# Replacing residues in a nanobody against a DUF4325 protein

The target was a DUF4325 domain-containing protein from Gammaproteobacteria.

Target sequence: MINIVIAKDFSKTPFGRYTTDSPNSAERFRRDFLVPAFKSGEQDVVVDFRGIAYGIGSSFLEEAFGGLVRKEGLAKSRLKGRLVIKSDMPFYKEQIEKFIDIAEPEAS

Starting nanobody, numbered sequentially along the chain: EVQLVESGGGLVQPGRSLTLSCAASGFTISNEEVGWYRQAPGKQRELVAAIVGSYTLYADSVKGRFTISRDNAKNSIYLQMNSLRPEDTALYYCAADIFADRKLYWGQGTQVTVSS

A model of the two together, with the target as the first chain:
């Protein structure tokens, strides 16, 4: 089990899609935390949203998690079988599952 | 061309109210994630309020005091700020994530200063 506690390991204030938007962007979170976790083995990847100073918008969630399919080419079935979302509100899990479901790999 | 233009900032005393407005052009706000962010000197930009589909998100520090709304006919977003406190002092930005572009667009910001 690989645990990513966003508020402790990444930022209490994540926002934005790209590193040009924010140093605490979804692009950086995907690149530095999500991709390495999914590639390090076959363990479940737990992403914990508790302790964040304010809400995370759907643009961050889509770029971070939808981007796993769109930009990193990870298979949807492998993500859904291993990804565990911990949060105090259903918004995060609901949005993340939606974004993974609708994402399509981007053509090169 | 996508543009977001904020207005309504100013200097107010603690406990007073302000309404911020954001006029959007170049896209239709009704289908996009829209919101208000703020940045105080020396701090990172933070979410204040956002409308995302059927959800309305608020920072814990503003819940019960601030209300986000939108007027699709005027293609505009509003932030009603009541019971203002000195810690609400910041540059307030209107923002939109246009899903087809996968890009956050920002306004220029409007200053809100709350002091005695």

Every structure and outcome here reflects a computed prediction of the interface, and none was measured in a lab.

## Y55→R and L104→W

In the starting nanobody, Y55 in CDR2 lay against target F91 and hydrogen-bonded to target E94, while L104 in CDR3 touched target D21. Replacing them with arginine and tryptophan was predicted to stabilize the complex, and this variant became the baseline.

The nanobody shifted on the target. W104 spread across target loop residues F15, G16, R17 and D21, whereas R55 only grazed target Y54 and M89. The broad indole ring plausibly covered the loop better than leucine, though the credit could not be divided between the replacements.

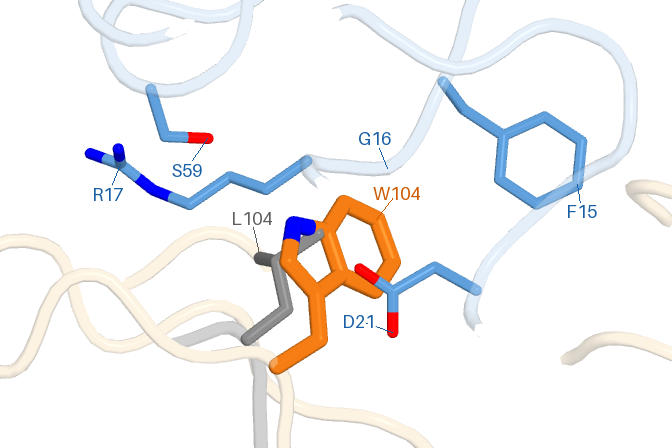
L104→W beside target F15, G16, R17 and D21, with the old side chain in gray, the new one in orange and target residues in blue. Only one of the repeated predictions is pictured each time, with dashes for its possible hydrogen bonds; some don't hold up in repeat predictions, and the text doesn't count them.

## R55→W

Binder R55, in faint contact with target Y54 and M89, was changed to tryptophan. The replacement was predicted to be harmful, so arginine stayed.

W55 rested on target G55. Elsewhere, binder D97 gained a salt bridge to target R17, and binder W104 lost contact with target F15. This exchange of contacts did not clearly explain the result.

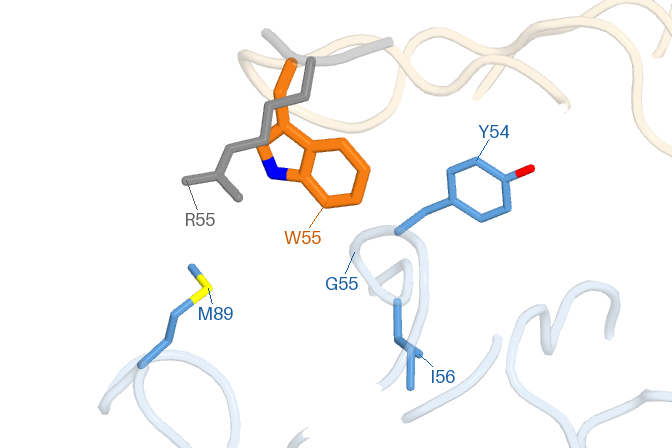
R55→W near target Y54, G55, I56 and M89.

## F99→N and W104→I

In CDR3, binder F99 sat against target S58, S59, E62 and the target's own F99, while W104 covered target F15, G16, R17 and D21. Changing them to asparagine and isoleucine was predicted to destabilize the complex, and neither replacement was kept.

N99 merely brushed target R17, and I104 retained only target G16. Binder W106 also lost its hydrogen bond and packing with target D21, although binder D97 gained a salt bridge to target R17. Thinner coverage of the loop was a possible cause, but neither replacement was tested alone.

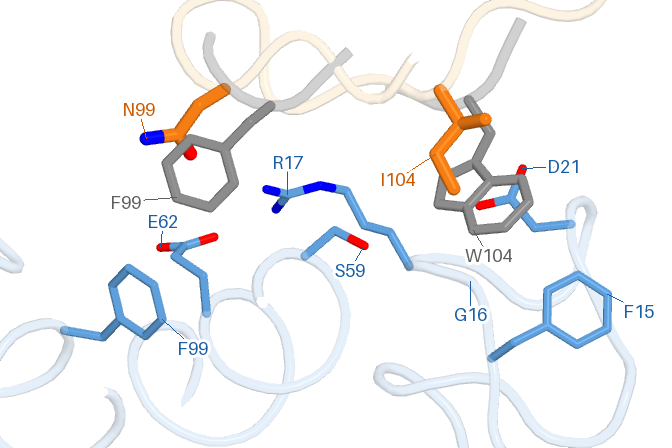
W104→I and F99→N with target F15, G16, R17, D21, S59, E62 and F99.

## E33→H and W104→L

Binder E33 in CDR1 touched target G57 and hydrogen-bonded to the backbone of target S58. It became histidine, while W104, lying across the target loop around R17, went back to leucine. The pair was predicted to be very harmful, and the baseline stood.

H33 still touched G57 but lost the backbone bond, and L104 reached only target F15 and D21. Binder R102 also lost its salt bridge to target E62. A carboxylate is well suited to accepting hydrogen bonds from backbone amides at the start of a helix, so its removal may have compounded the loss of the indole.

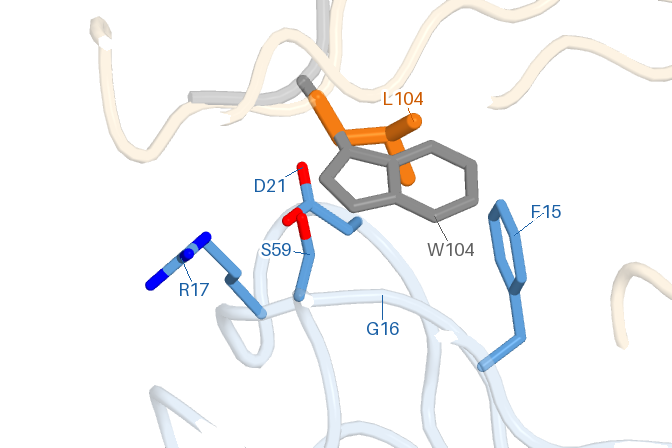
W104→L with target F15, G16, R17, D21 and S59.

## F99→Y and R102→G

Binder R102 in CDR3 formed salt bridges with target E62 and E106, lay against target R17 and R70, and hydrogen-bonded through its backbone to target Y18. It became glycine, and binder F99, which touched target S58, S59, E62 and F99, became tyrosine. This variant was predicted to destabilize the complex greatly and was dropped.

The nanobody could no longer be placed reliably, so there were no new contacts to read. Glycine removed the charged side chain and probably loosened CDR3, though the tyrosine may also have contributed.

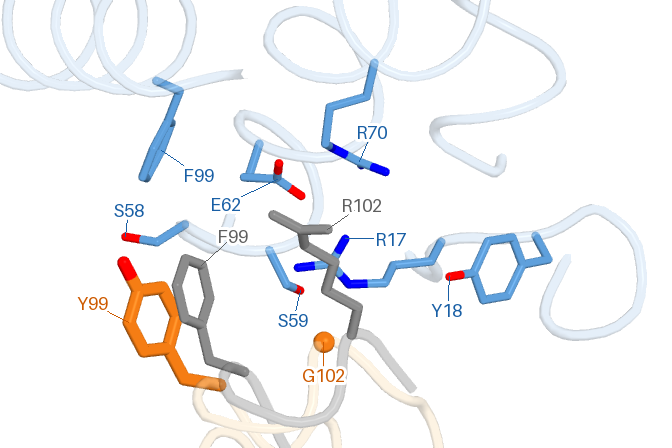
R102→G and F99→Y laid onto the earlier design's pose, near target R17, Y18, S59, E62, R70 and F99.

## F99→L and W104→Y

Leucine replaced binder F99, which met the target's helical S58, S59, E62 and F99, and tyrosine replaced W104 over target F15, G16, R17 and D21. Together they were predicted to be harmful, leaving the baseline unchanged.

L99 made only glancing contact with target R17 and S59. Y104 kept target G16, R17 and D21 and traded F15 for S59. Binder E33 even gained hydrogen bonds to target S59, and binder V52 reached target G57. The smaller side chains may have fitted less snugly, but the contacts pointed to no single cause.

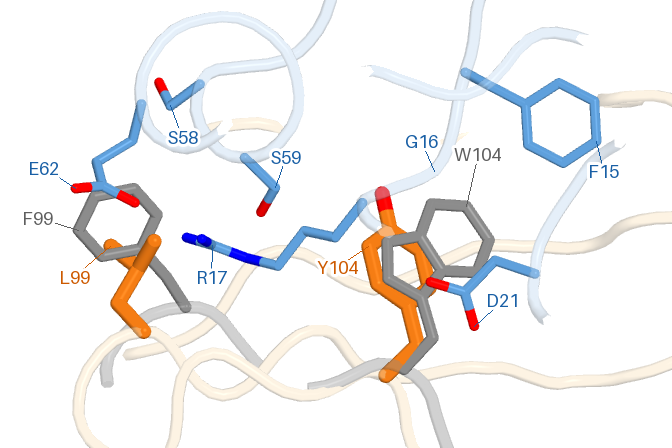
W104→Y and F99→L among target F15, G16, R17, D21, S58, S59 and E62.

## L57→I and F99→E

Binder L57 in CDR2, which skimmed target A53 and Y54, became isoleucine. Binder F99, still against target S58, S59, E62 and F99, became glutamate. The combination was predicted to be helpful, and both replacements entered the baseline.

I57 settled against target Y54 and G55, while E99 made no lasting target contact. Binder E33 gained hydrogen bonds to target S59, and binder V52 met target G57. In exchange, binder D97 lost a hydrogen bond to S59, and binder W104 left target F15.

The aromatic ring at binder position 99 was evidently dispensable in this setting. Closer CDR2 packing may have compensated for it, although the effects of the two replacements were not separated.

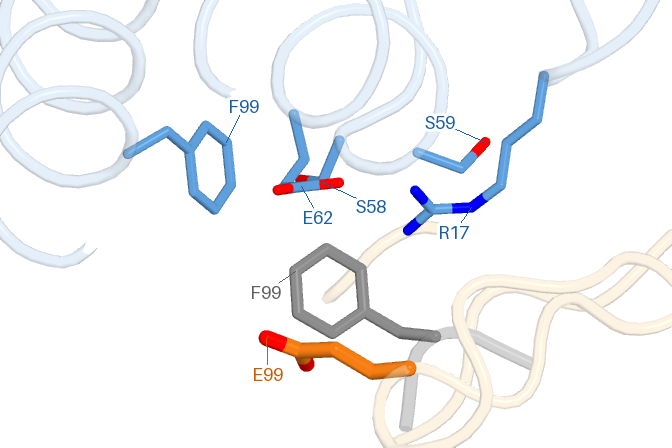
F99→E in the binder, with target R17, S58, S59, E62 and F99.

## D97→K

Binder D97 in CDR3 touched target R17 and S59 and formed a salt bridge with that arginine. Lysine in its place was predicted to destabilize the complex severely, so aspartate was retained.

No dependable binding arrangement emerged. The likely reason was the charge reversal, which removed the partner of target R17 and added a positive charge where binder R102 already lay close to that residue.

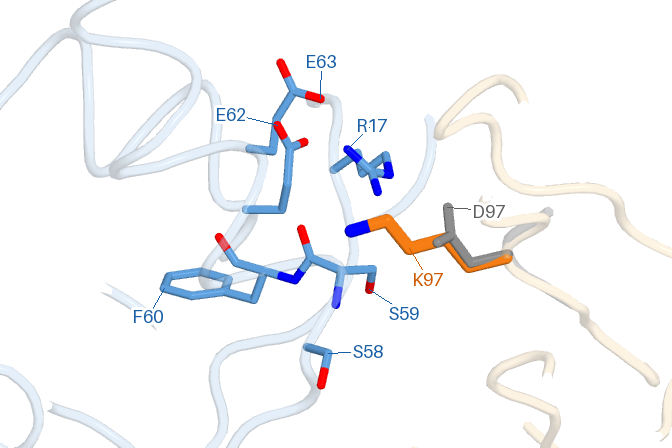
D97→K laid onto the earlier design's pose, near target R17, S59, E62 and E63.

## Y58→I

Binder Y58 in CDR2, which only just reached target Y54, became isoleucine. The replacement was predicted to be harmless but brought no clear gain, and the baseline kept tyrosine.

I58 made the same marginal contact, suggesting that this side chain contributed little to the interface.

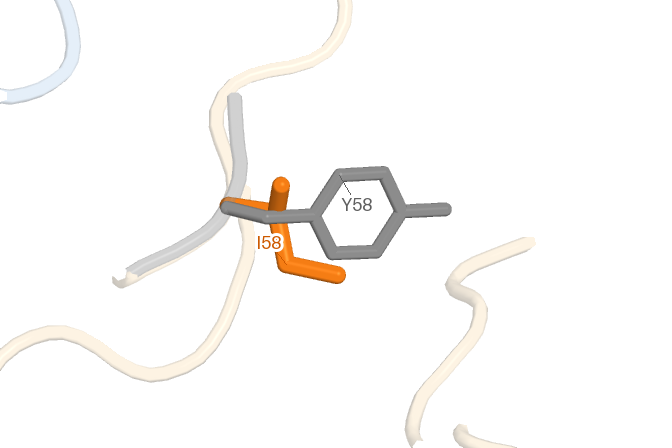
Y58→I, with no target residue close enough to be drawn.

## D97→Y and K103→A

Tyrosine replaced binder D97, which paired with target R17 and touched S59. Alanine replaced K103, a CDR3 residue at the fringe of target R17 and Y18. The variant was predicted to be highly harmful and was set aside.

The nanobody's position on the target became uncertain. Since K103 had made so little contact, the loss of the aspartate's charge and the added bulk of tyrosine seemed likelier causes, although an effect of A103 could not be excluded.

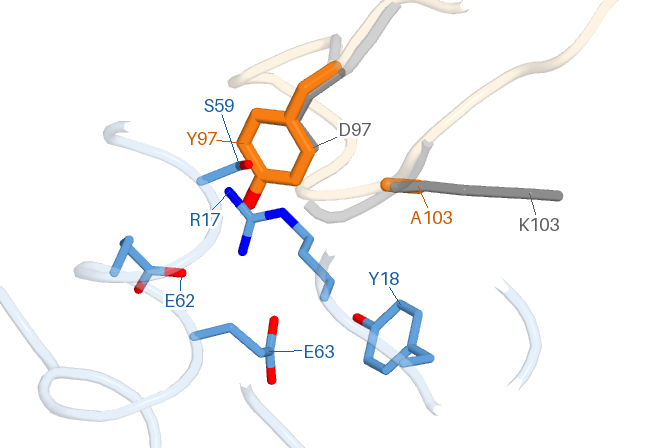
D97→Y and K103→A laid onto the earlier design's pose, beside target R17, Y18, S59, E62 and E63.

## R55→V and R102→N

In this baseline, binder R55 hydrogen-bonded to the backbone of target I56, and binder R102 still bridged to target E62 and E106. Swapping them for valine and asparagine was predicted to destabilize the complex sharply. Both arginines stayed.

The prediction gave no trustworthy placement. Valine's side chain cannot donate a hydrogen bond, and asparagine is short and uncharged, so the variant probably lost polar anchors in both CDR2 and CDR3.

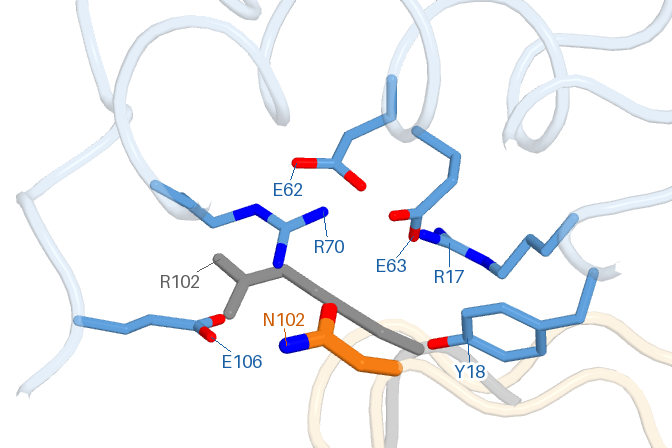
R102→N with target R17, Y18, E62, R70 and E106.

## R55→E and A59→W

Binder R55, bonded to the backbone of target I56, became glutamate. Nearby in CDR2, A59, which scarcely met target Y54, became tryptophan. These replacements were predicted to do substantial harm and were not carried forward.

W59 reached target T13 and Y54, but E55 had no persistent partner. Arginine can donate a hydrogen bond to a backbone carbonyl, whereas charged glutamate cannot. That loss may have outweighed the added packing, or the bulky tryptophan may itself have been a poor fit.

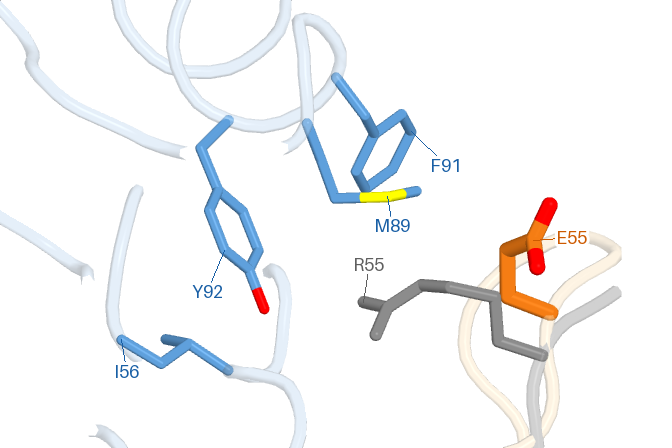
R55→E near target I56, M89, F91 and Y92.

## W104→R

Binder W104 lay across target G16, R17, D21 and S59 and hydrogen-bonded to that serine. Changing it alone to arginine was predicted to destabilize the complex, and tryptophan remained.

R104 kept the hydrogen bond and the contact with D21 but lost the other packing. This suggested that the indole's broad surface mattered beyond its ability to donate a hydrogen bond. Another positive charge near target R17 may also have been unfavorable.

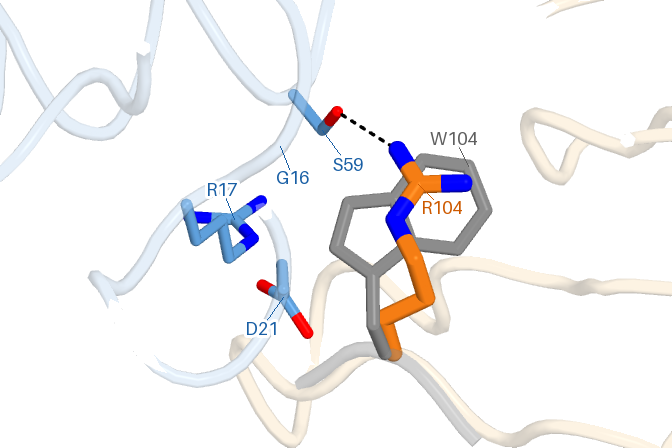
W104→R with target G16, R17, D21 and S59.

## E33→M and D97→R

Binder E33 touched target G57 and hydrogen-bonded to target S58 and S59, while binder D97 held its salt bridge to target R17. Replacing the acids with methionine and arginine was predicted to be severely harmful, and the baseline was unchanged.

No convincing complex was modelled. Methionine presumably could not reproduce the carboxylate's hydrogen bonds, and R97 repeated the charge reversal that had fared badly with lysine. Either or both could have been responsible.

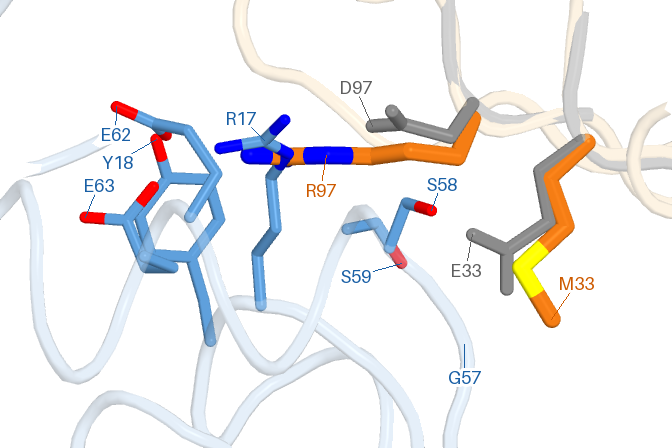
D97→R and E33→M laid onto the earlier design's pose, near target R17, G57, S58 and S59.

## I57→M

Binder I57, resting on target Y54 and G55, became methionine. This single replacement was predicted to stabilize the complex and joined the baseline.

M57 lay against target G55 and I56, and binder framework residue R45 gained contact with target F15. Glycine leaves a loop's backbone exposed, and the longer, unbranched methionine probably followed that surface more closely than isoleucine could.

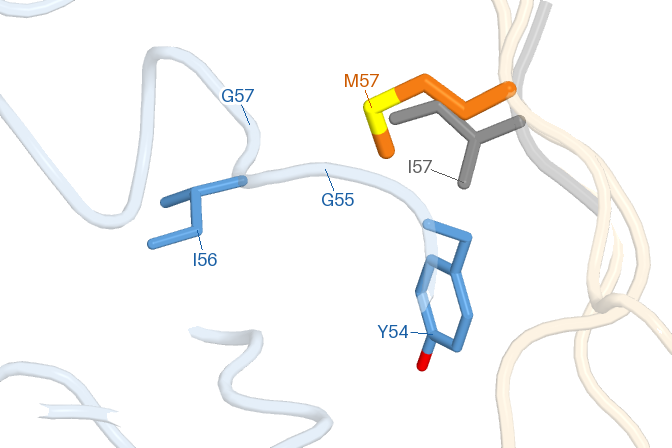
I57→M beside target Y54, G55, I56 and G57.

## D97→I and R102→W

Binder D97, paired with target R17, became isoleucine, and binder R102, paired with target E62 and E106, became tryptophan. The variant was predicted to destabilize the complex greatly, and neither replacement was adopted.

The nanobody had no well-defined position on the target. Hydrophobic side chains probably could not make up for the missing salt bridges on such a charged patch, though each replacement's share was unknown.

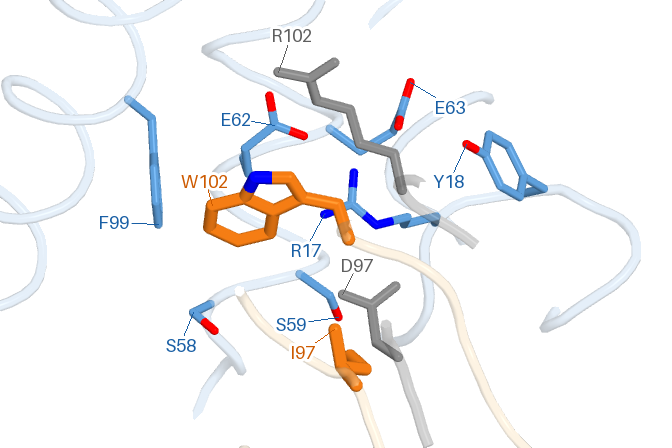
R102→W and D97→I with target R17, Y18, S59, E62 and F99.

## Y55→R, L57→M, F99→E and L104→W together

The best design carried these four replacements, with position 57 reaching methionine by way of isoleucine. It was predicted to form a far more stable complex than the starting nanobody, and its interface was modelled with confidence.

Final sequence: EVQLVESGGGLVQPGRSLTLSCAASGFTISNEEVGWYRQAPGKQRELVAAIVGSRTMYADSVKGRFTISRDNAKNSIYLQMNSLRPEDTALYYCAADIEADRKWYWGQGTQVTVSS

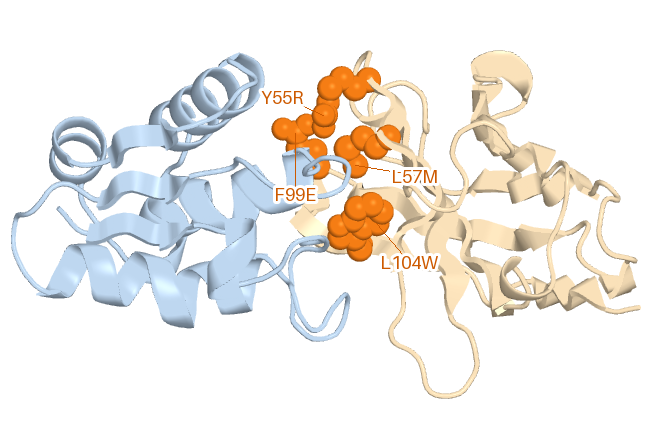
The whole final complex, with the target in pale blue, the binder in pale orange and the side chains that differ from the start as orange spheres.

## What this target wanted from a binder

The predictions favored complementary charges in CDR3: an aspartate at binder position 97 facing target R17, and an arginine at 102 reaching target E62 and E106. Every variant that changed either lost a reliable placement, although only position 97 was tested alone. At binder position 104, they favored tryptophan, whose broad ring covered target G16, R17 and D21 while hydrogen-bonding to S59.

Along target residues G55 to S59, the predictions favored side chains suited to exposed backbone. These were a flexible methionine at binder position 57 against G55 and I56, an arginine at 55 donating a hydrogen bond to I56, and a glutamate at 33 accepting hydrogen bonds from S58 and S59. The case for E33 rested on paired replacements. The binder's unchanged framework completed the modelled interface, with Y37 and R45 on target F15, L47 on target Y54 and W106 on target D21.

Binder position 58 tolerated isoleucine, and position 99 needed no steady target contact in the best design. The predictions argued against a positive charge at 97, tryptophan at 55, smaller or positively charged side chains at 104, and combinations that gave up the polar contacts of binder E33, R55, D97 or R102.